Client: How does a small helical binder cover a surface where oily side chains lie among polar and charged ones? My target is the sensory transduction regulator from Allisonella histaminiformans, and I have an 88-residue minibinder.

The target sequence is: MAEAIRKNNKGPLFQQYLEEKNMAQAFERQQSNDSTQKMIFMTAIPVGNYRLLGTIITDNTMFVITRFHLGYVNRKDGHYDAFMHYLAEVNARHALFKMLVTEDGRVFIDSCCPFLDESFDPFSVNVTFSLVVDFLQNNYEEVLKHLDRPGDAREGISLSVN

The starting binder is: STRRMLDELKAKFIFLIILALKGDRKNYEALKKEYLEGQKETKKAIKEDAKKGYPNAEAYMKTLERMKKRDEKMMKKMEKEMDEAEKQ

The predicted pose of the binder on its target:
């Protein structure tokens, strides 16, 4: 029994939820043709004078990931150790999300919401997304002190997954 | 629950900001109407909880009032910016 029998019902249900709440126009949507069946909801979130990419990633797994691109660090810079200590401190203080950095130096916040079959709750996803936006609106200036460059939602086409 | 109502208001306001940023006045105004109605309903529900002696009602009212003050200030700014963009 291959994962081919598992469908991404979460994506269409989240779209329906957004439409019912008059929120669908806030997002641009992207859909993959591959076996993951990804449906990705993308928007630019206002954080101070910055516009950061926020995404909600659905696929054929049990998970929904809310992901925000915060900016960039240089992993070879002498400041990188200080950044990693800061990242660990933030992660220890917040149960809702985790800050992470990729091998090529992109910095994200991810929050992962698991759903059992037939228990998908788009309200929980929407609230999770909104709570991370609220965190960023209150804390991004401090985060930015540890980044080499801020995020920019206009770079969004290639960001959400590696 | 009143906690769920507060969370819904927070989410609606985030989307008001996003719609304002996109310049989508029509959908912004529609959601704003729902948001303001939700504020009133949430305040009423919290007051009902306070009368019943629920321990979290005071904290939720304080949170709601802080949100209202911040959000009103931001709505005025966003609406001014949309007004200015529409003149061009």
């Amino acid at each position: 029994m291959a994962e081919a029998i598992r469908k991404n019902n979460k994506g269409p249900l989240f779209q329906q939820y957004l439409e019912e709440k008059n929120m669908a126009q806030a997002f641009e949507r992207q859909q993959s043709n591959d076996s993951t069946q990804k449906m990705i909801f993308m928007t630019a979130i206002p954080v101070g004078n910055y516009r950061l990419l926020g995404t909600i990633i659905t696929d054929n797994t049990m998970f929904v990931i809310t992901r925000f691109h915060l900016g960039y660090v240089n992993r070879k810079d002498g400041h990188y150790d200080a950044f990693m200590h800061y990242l660990a401190e933030v992660n220890a203080r917040h149960a809702l999300f985790k800050m992470l950095v990729t091998e090529d130096g992109r910095v994200f916040i991810d929050s992962c919401c698991p759903f059992l079959d037939e228990s998908f709750d788009p309200f929980s996803v929407n609230v999770t997304f909104s709570l991370v936006v609220d965190f960023l609106q209150n804390n991004y200036e401090e985060v930015l002190k540890h980044l080499d460059r801020p995020g920019d939602a206009r770079e969004g086409i290639s960001l959400s997954v590696n | 629950s009143t906690r769920r109502m507060l969370d819904e208001l927070k989410a609606k306001f985030i989307f008001l900001i996003i719609l304002a940023l996109k310049g989508d006045r029509k959908n912004y105004e529609a959601l704003k109407k729902e948001y303001l109605e939700g504020q009133k309903e949430t305040k009423k529900a919290i007051k009902e909880d306070a009368k019943k002696g629920y321990p979290n009602a005071e904290a939720y009212m304080k949170t709601l009032e802080r949100m209202k003050k911040r959000d009103e200030k931001m709505m005025k700014k966003m609406e001014k910016e949309m007004d200015e963009a529409e003149k061009q």

Consultant: It has to cover the nonpolar groups without stranding polar ones away from water or a partner. Here that job falls mostly to the binder's first helix. All the structures and binding effects we discuss are computed, with none measured in a laboratory.

Client: Take binder Ala11 to Thr, in that helix. The alanine only grazes target Met23, Asn126 and Ser130.

Consultant: This variant comes out far ahead in the prediction and becomes the parent sequence. Thr11 rests against target Asn126, Val127 and Ser130, while binder Ile18 gains contact with target Ile45. The branched side chain probably fills space that alanine leaves empty.

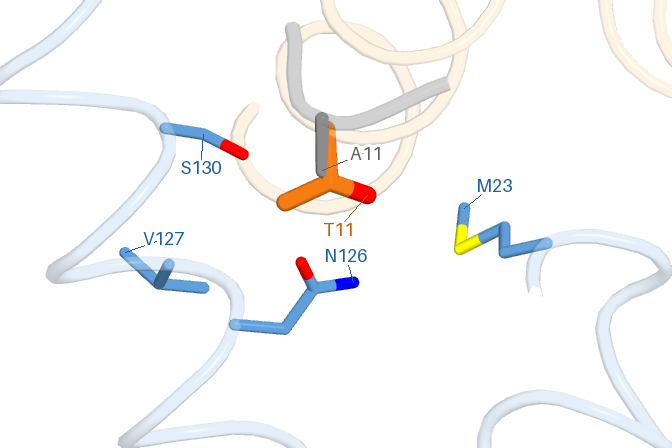
Binder Ala11 to Thr, with the old side chain gray, the new one orange, and target Met23, Asn126, Val127 and Ser130 blue. In every panel, a dashed line is a polar contact in that particular model; the text follows the consensus of the predictions, so the two can differ.

Client: What about binder Phe15 to Asp? The ring sits among target Met23, Ala26, Phe27, Asn126 and Phe129.

Consultant: The change is predicted to be harmful, so Phe15 stays. Aspartate keeps only Met23 of those neighbors and forms a salt bridge with target Lys21, which loses its bridge to binder Glu8. A small charged group is likely a poor substitute for a ring in this largely hydrophobic patch.

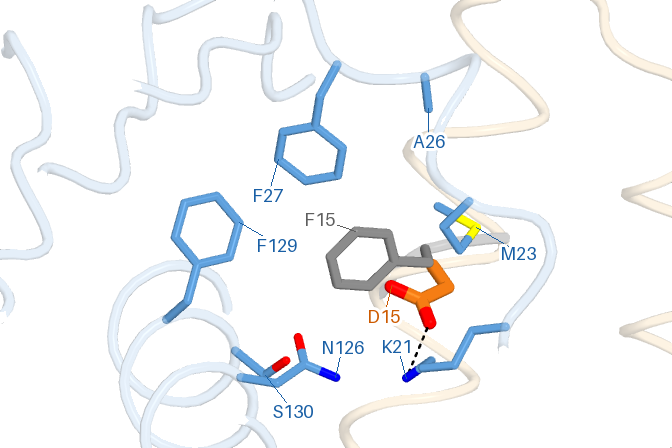
Binder Phe15 to Asp, with target residues including Lys21, Met23, Phe27 and Phe129.

Client: And binder Thr11 to Ser, where threonine meets target Asn126, Val127 and Ser130?

Consultant: That comes out behind in the prediction, and the parent keeps threonine. Serine hydrogen-bonds to target Asn126 and Ser130 but lacks threonine's methyl group. Since alanine and serine both trail threonine, filling the space seems to matter more here than adding hydrogen bonds.

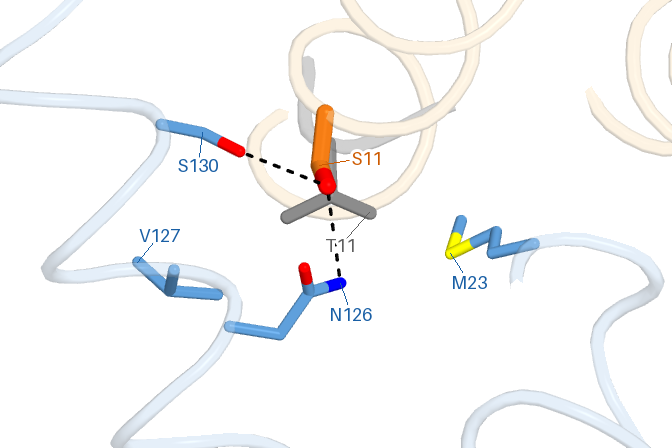
Binder Thr11 to Ser beside target Met23, Asn126, Val127 and Ser130.

Client: Binder Glu8, in the first helix, forms a salt bridge with target Lys21 and touches target Phe123. How does Glu8 to Asn fare?

Consultant: It is computed to be strongly unfavorable and is dropped. Asn8 still touches Phe123, but the bridge is gone. The shorter, neutral amide probably cannot replace a negative charge near that lysine.

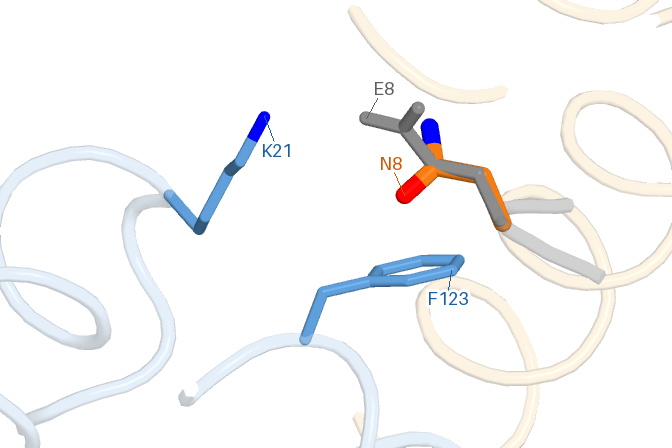
Binder Glu8 to Asn beside target Lys21 and Phe123.

Client: In the second helix, binder Asn27 lies against target Gln25. What does Asn27 to Leu do?

Consultant: It is predicted to be harmless, with no gain, so the parent stands. Leucine also meets Gln25. Elsewhere, binder Met78 reaches target Pro46, while the losses include the hydrogen bond from binder Glu34 to target Asn22. The amide at position 27 appears dispensable.

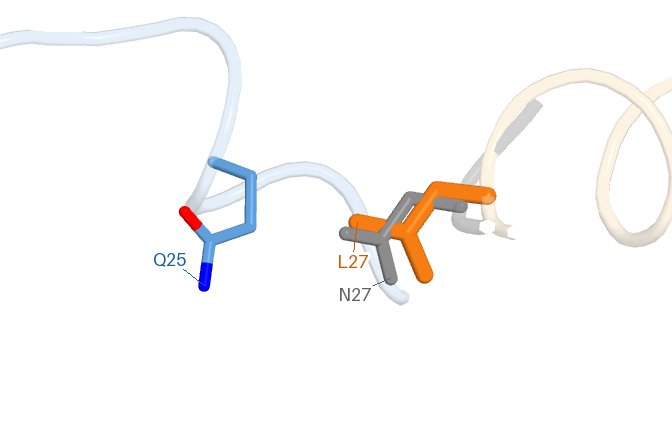
Binder Asn27 to Leu beside target Gln25.

Client: Suppose binder Phe15 to Leu comes with Asn27 to Glu. The ring occupies the patch around target Met23 and Phe27, and the asparagine touches target Gln25.

Consultant: The pair comes out far behind in the prediction, and neither is kept. The binder cannot be placed reliably on the target, so there are no contacts to explain the result or divide the blame.

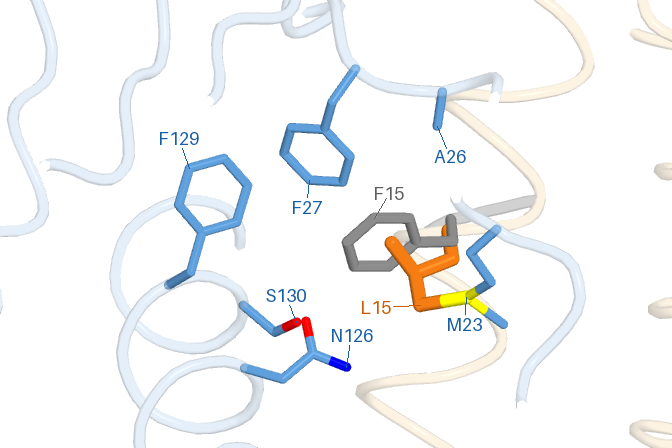
Binder Phe15 to Leu, with target residues including Met23, Ala26, Phe27 and Phe129.

Client: What if binder Phe15 to Leu, in that same patch, is paired with Lys10 to Phe? That first-helix lysine leans on target Leu131.

Consultant: This variant is computed to be unfavorable and is set aside. Phe10 spreads across target Ser130, Leu131 and Asp134, but Leu15 reaches only target Met23 and Phe27. Poorer filling of the patch may outweigh the new contacts, although neither change is seen alone.

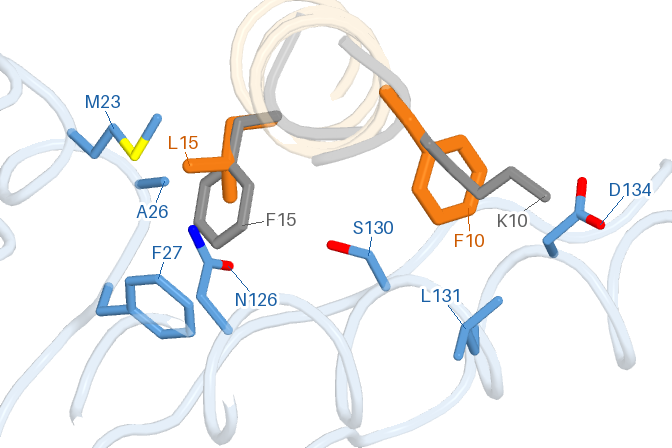
Binder Phe15 to Leu and Lys10 to Phe, with target residues including Met23, Phe27, Leu131 and Asp134.

Client: Binder Glu34, in the second helix, hydrogen-bonds to target Asn22. How about Glu34 to Gln?

Consultant: It comes out level in the prediction, and Glu34 remains. Glutamine only brushes target Lys21 and Asn22. The original hydrogen bond seems to add little, perhaps because water can serve as well.

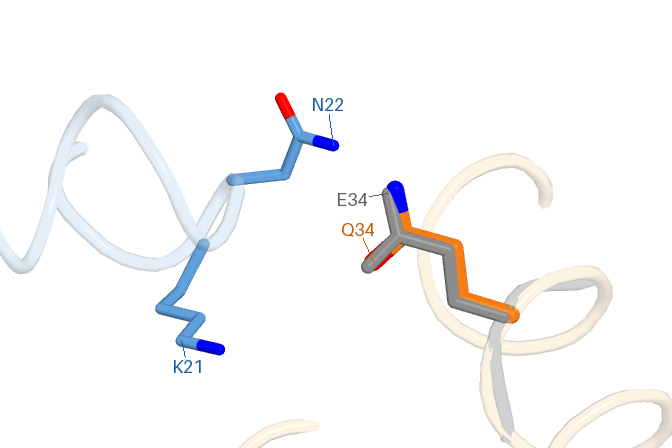
Binder Glu34 to Gln beside target Lys21 and Asn22.

Client: And binder Lys22 to Gly? The lysine sits late in the first helix, against target Ala26.

Consultant: That change is predicted to be harmful, so lysine stays. Glycine makes no lasting contact with the target. Losing lysine's hydrocarbon stem may cost packing, and glycine's flexibility may also loosen the helix.

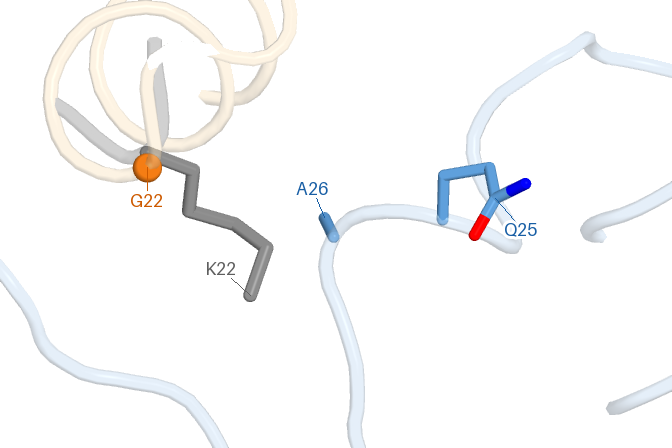
Binder Lys22 to Gly beside target Gln25 and Ala26.

Client: At the other end of that helix, binder Arg4 rests on target Phe123. What happens with Arg4 to Tyr?

Consultant: The variant comes out behind in the prediction and is not adopted. Tyrosine touches Phe123 too, so the contacts do not explain the difference.

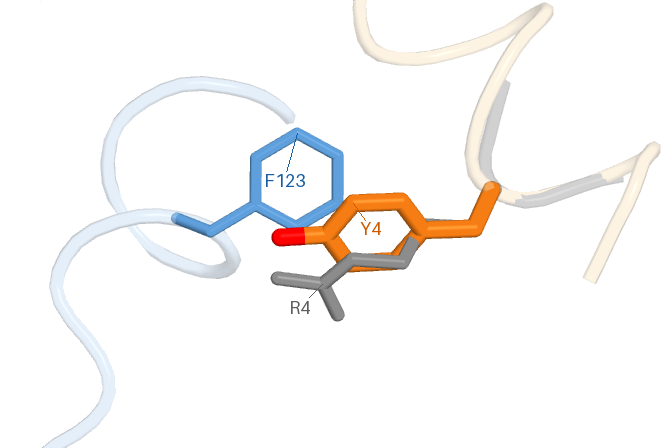
Binder Arg4 to Tyr beside target Phe123.

Client: Back at binder Asn27, next to target Gln25, what about Asn27 to Gln?

Consultant: It is computed to be neutral, leaving the parent as it is. The longer amide keeps the Gln25 contact. Together with the leucine variant, this suggests a fairly tolerant position.

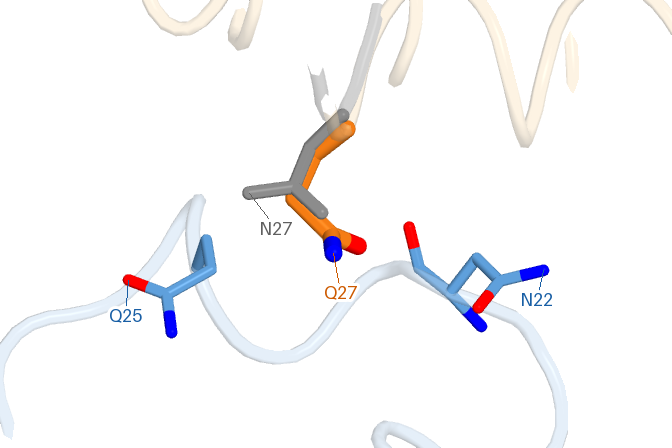
Binder Asn27 to Gln beside target Asn22 and Gln25.

Client: Binder Asp24, in the loop after the first helix, hardly reaches target Gln25. How does Asp24 to His do?

Consultant: The change is predicted to be harmless but no better, and is not kept. Histidine lies against Gln25 and hydrogen-bonds to its backbone, while binder Ile18 loses target Ile45. The gains and losses may cancel.

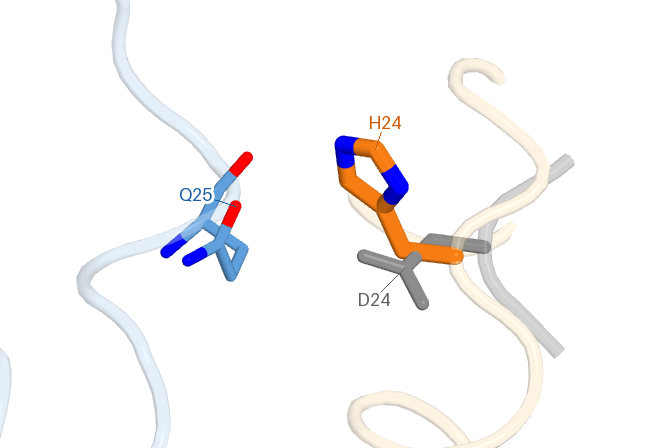
Binder Asp24 to His beside target Gln25.

Client: What about binder Leu19 to Phe? This first-helix leucine contacts target Gln25 and Ala26.

Consultant: That is computed to be favorable, and the variant becomes the parent sequence. Phe19 keeps both neighbors and adds target Met23. The larger ring probably extends the hydrophobic cover that binder Phe15 gives that methionine.

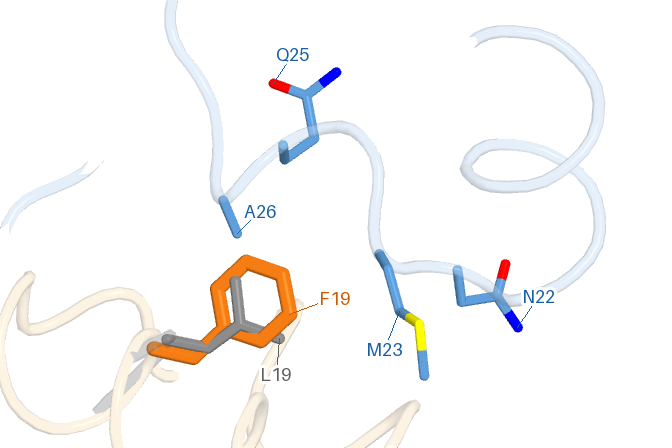
Binder Leu19 to Phe beside target Asn22, Met23, Gln25 and Ala26.

Client: And binder Arg4 to Met, where arginine meets target Phe123?

Consultant: The prediction puts it about even with the parent, which retains Arg4. Methionine also lies on Phe123, so the charge seems unnecessary. Given the tyrosine result, a flexible chain may suit this spot better than a rigid ring.

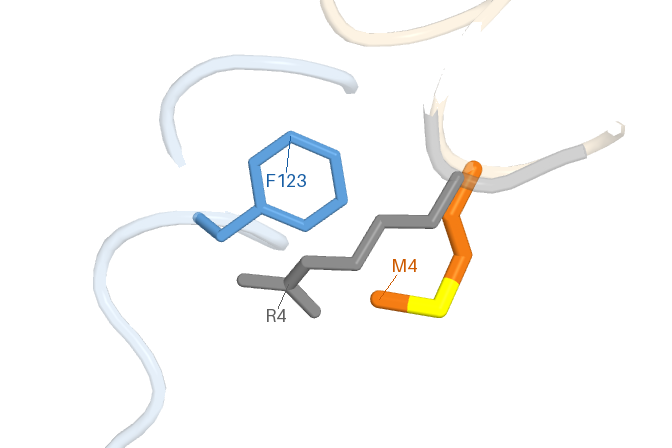
Binder Arg4 to Met beside target Phe123.

Client: Midway along the first helix, binder Ile14 touches target Ser130 and Val133. What does Ile14 to Thr do?

Consultant: It is predicted to be helpful and joins the parent sequence. Thr14 keeps those contacts, adds target Phe129 and hydrogen-bonds to Ser130. Threonine branches as isoleucine does, so it likely preserves the packing while giving the target's hydroxyl a partner.

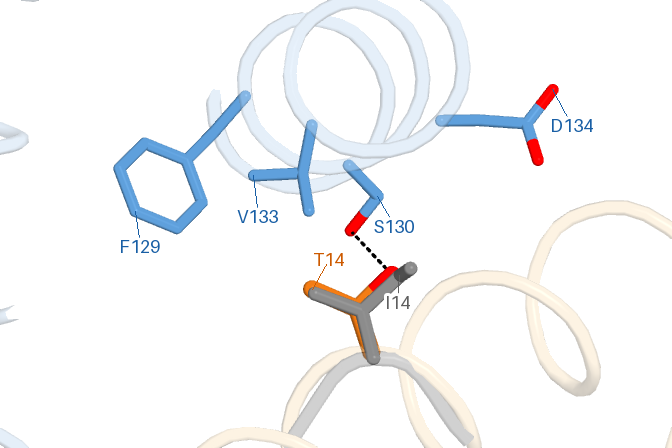
Binder Ile14 to Thr beside target Phe129, Ser130, Val133 and Asp134.

Client: Consider binder Lys10 to Leu with Ile17 to Ser, both in the first helix. In this parent, the lysine only skims target Ser130 and Leu131, and the isoleucine rests on target Pro46.

Consultant: The pair comes out ahead in the prediction, and both are kept. Leu10 settles against target Ser130, Leu131 and Asp134. Ser17 retains Pro46 and hydrogen-bonds to target Gln137. From the third helix, binder Arg70 gains a hydrogen bond to target Asn138, and binder Met74 reaches Gln137.

A closer fit along that target helix may outweigh the losses, which include binder Glu8's bridge to target Lys21 and binder Phe15's contact with target Phe129. Neither change can be credited alone.

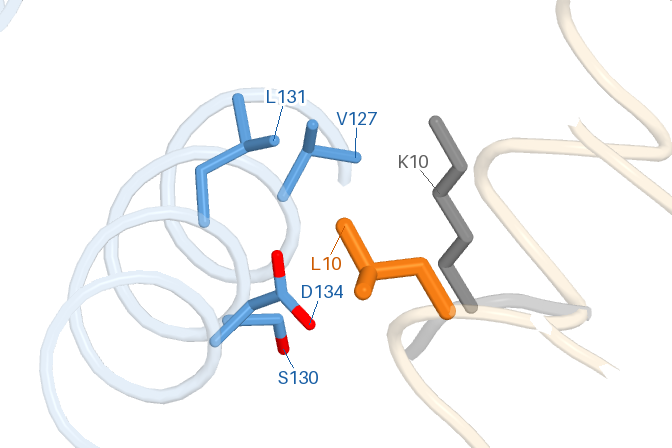
Binder Lys10 to Leu beside target Val127, Ser130, Leu131 and Asp134.

Client: Which sequence is best overall?

Consultant: The binder carrying Lys10 to Leu, Ala11 to Thr, Ile14 to Thr, Ile17 to Ser and Leu19 to Phe. It comes out far ahead of the start in the prediction, with a confidently modelled interface.

Its sequence is: STRRMLDELLTKFTFLSIFALKGDRKNYEALKKEYLEGQKETKKAIKEDAKKGYPNAEAYMKTLERMKKRDEKMMKKMEKEMDEAEKQ

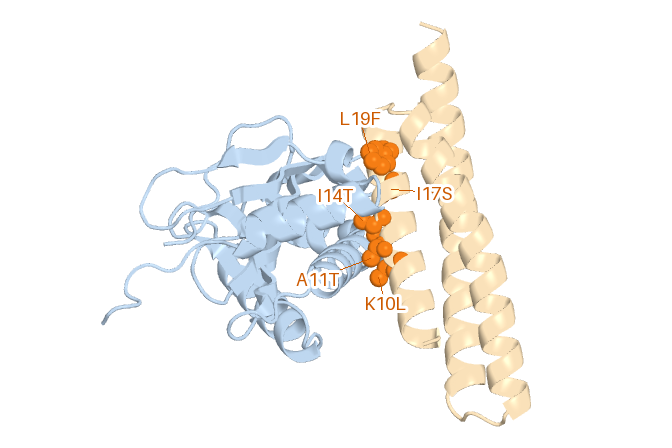
The whole final complex, with the target pale blue, the binder pale orange and side chains that differ from the start as orange spheres.

Client: So what does this target want from a binder?

Consultant: The predictions favor a first helix with aromatic rings at binder positions 15 and 19, over target Met23 and Ala26. They favor threonine at 11 and 14, where compact, branched, partly polar side chains meet the target helix around Ser130. Binder Leu10 and Ser17 are favored as a pair. Binder Ile18 and Leu21 cover the target strand around Ile45, and binder Arg70 pairs with target Asp134, though no variant tests those positions.

The predictions also favor keeping binder Glu8, although its salt bridge is absent from the final model and may not be the whole reason. They argue against aspartate at binder position 15, alanine or serine at 11, asparagine at 8, glycine at 22 and tyrosine at 4. Binder positions 24, 27 and 34 look more forgiving, since the single changes there leave predicted binding about the same.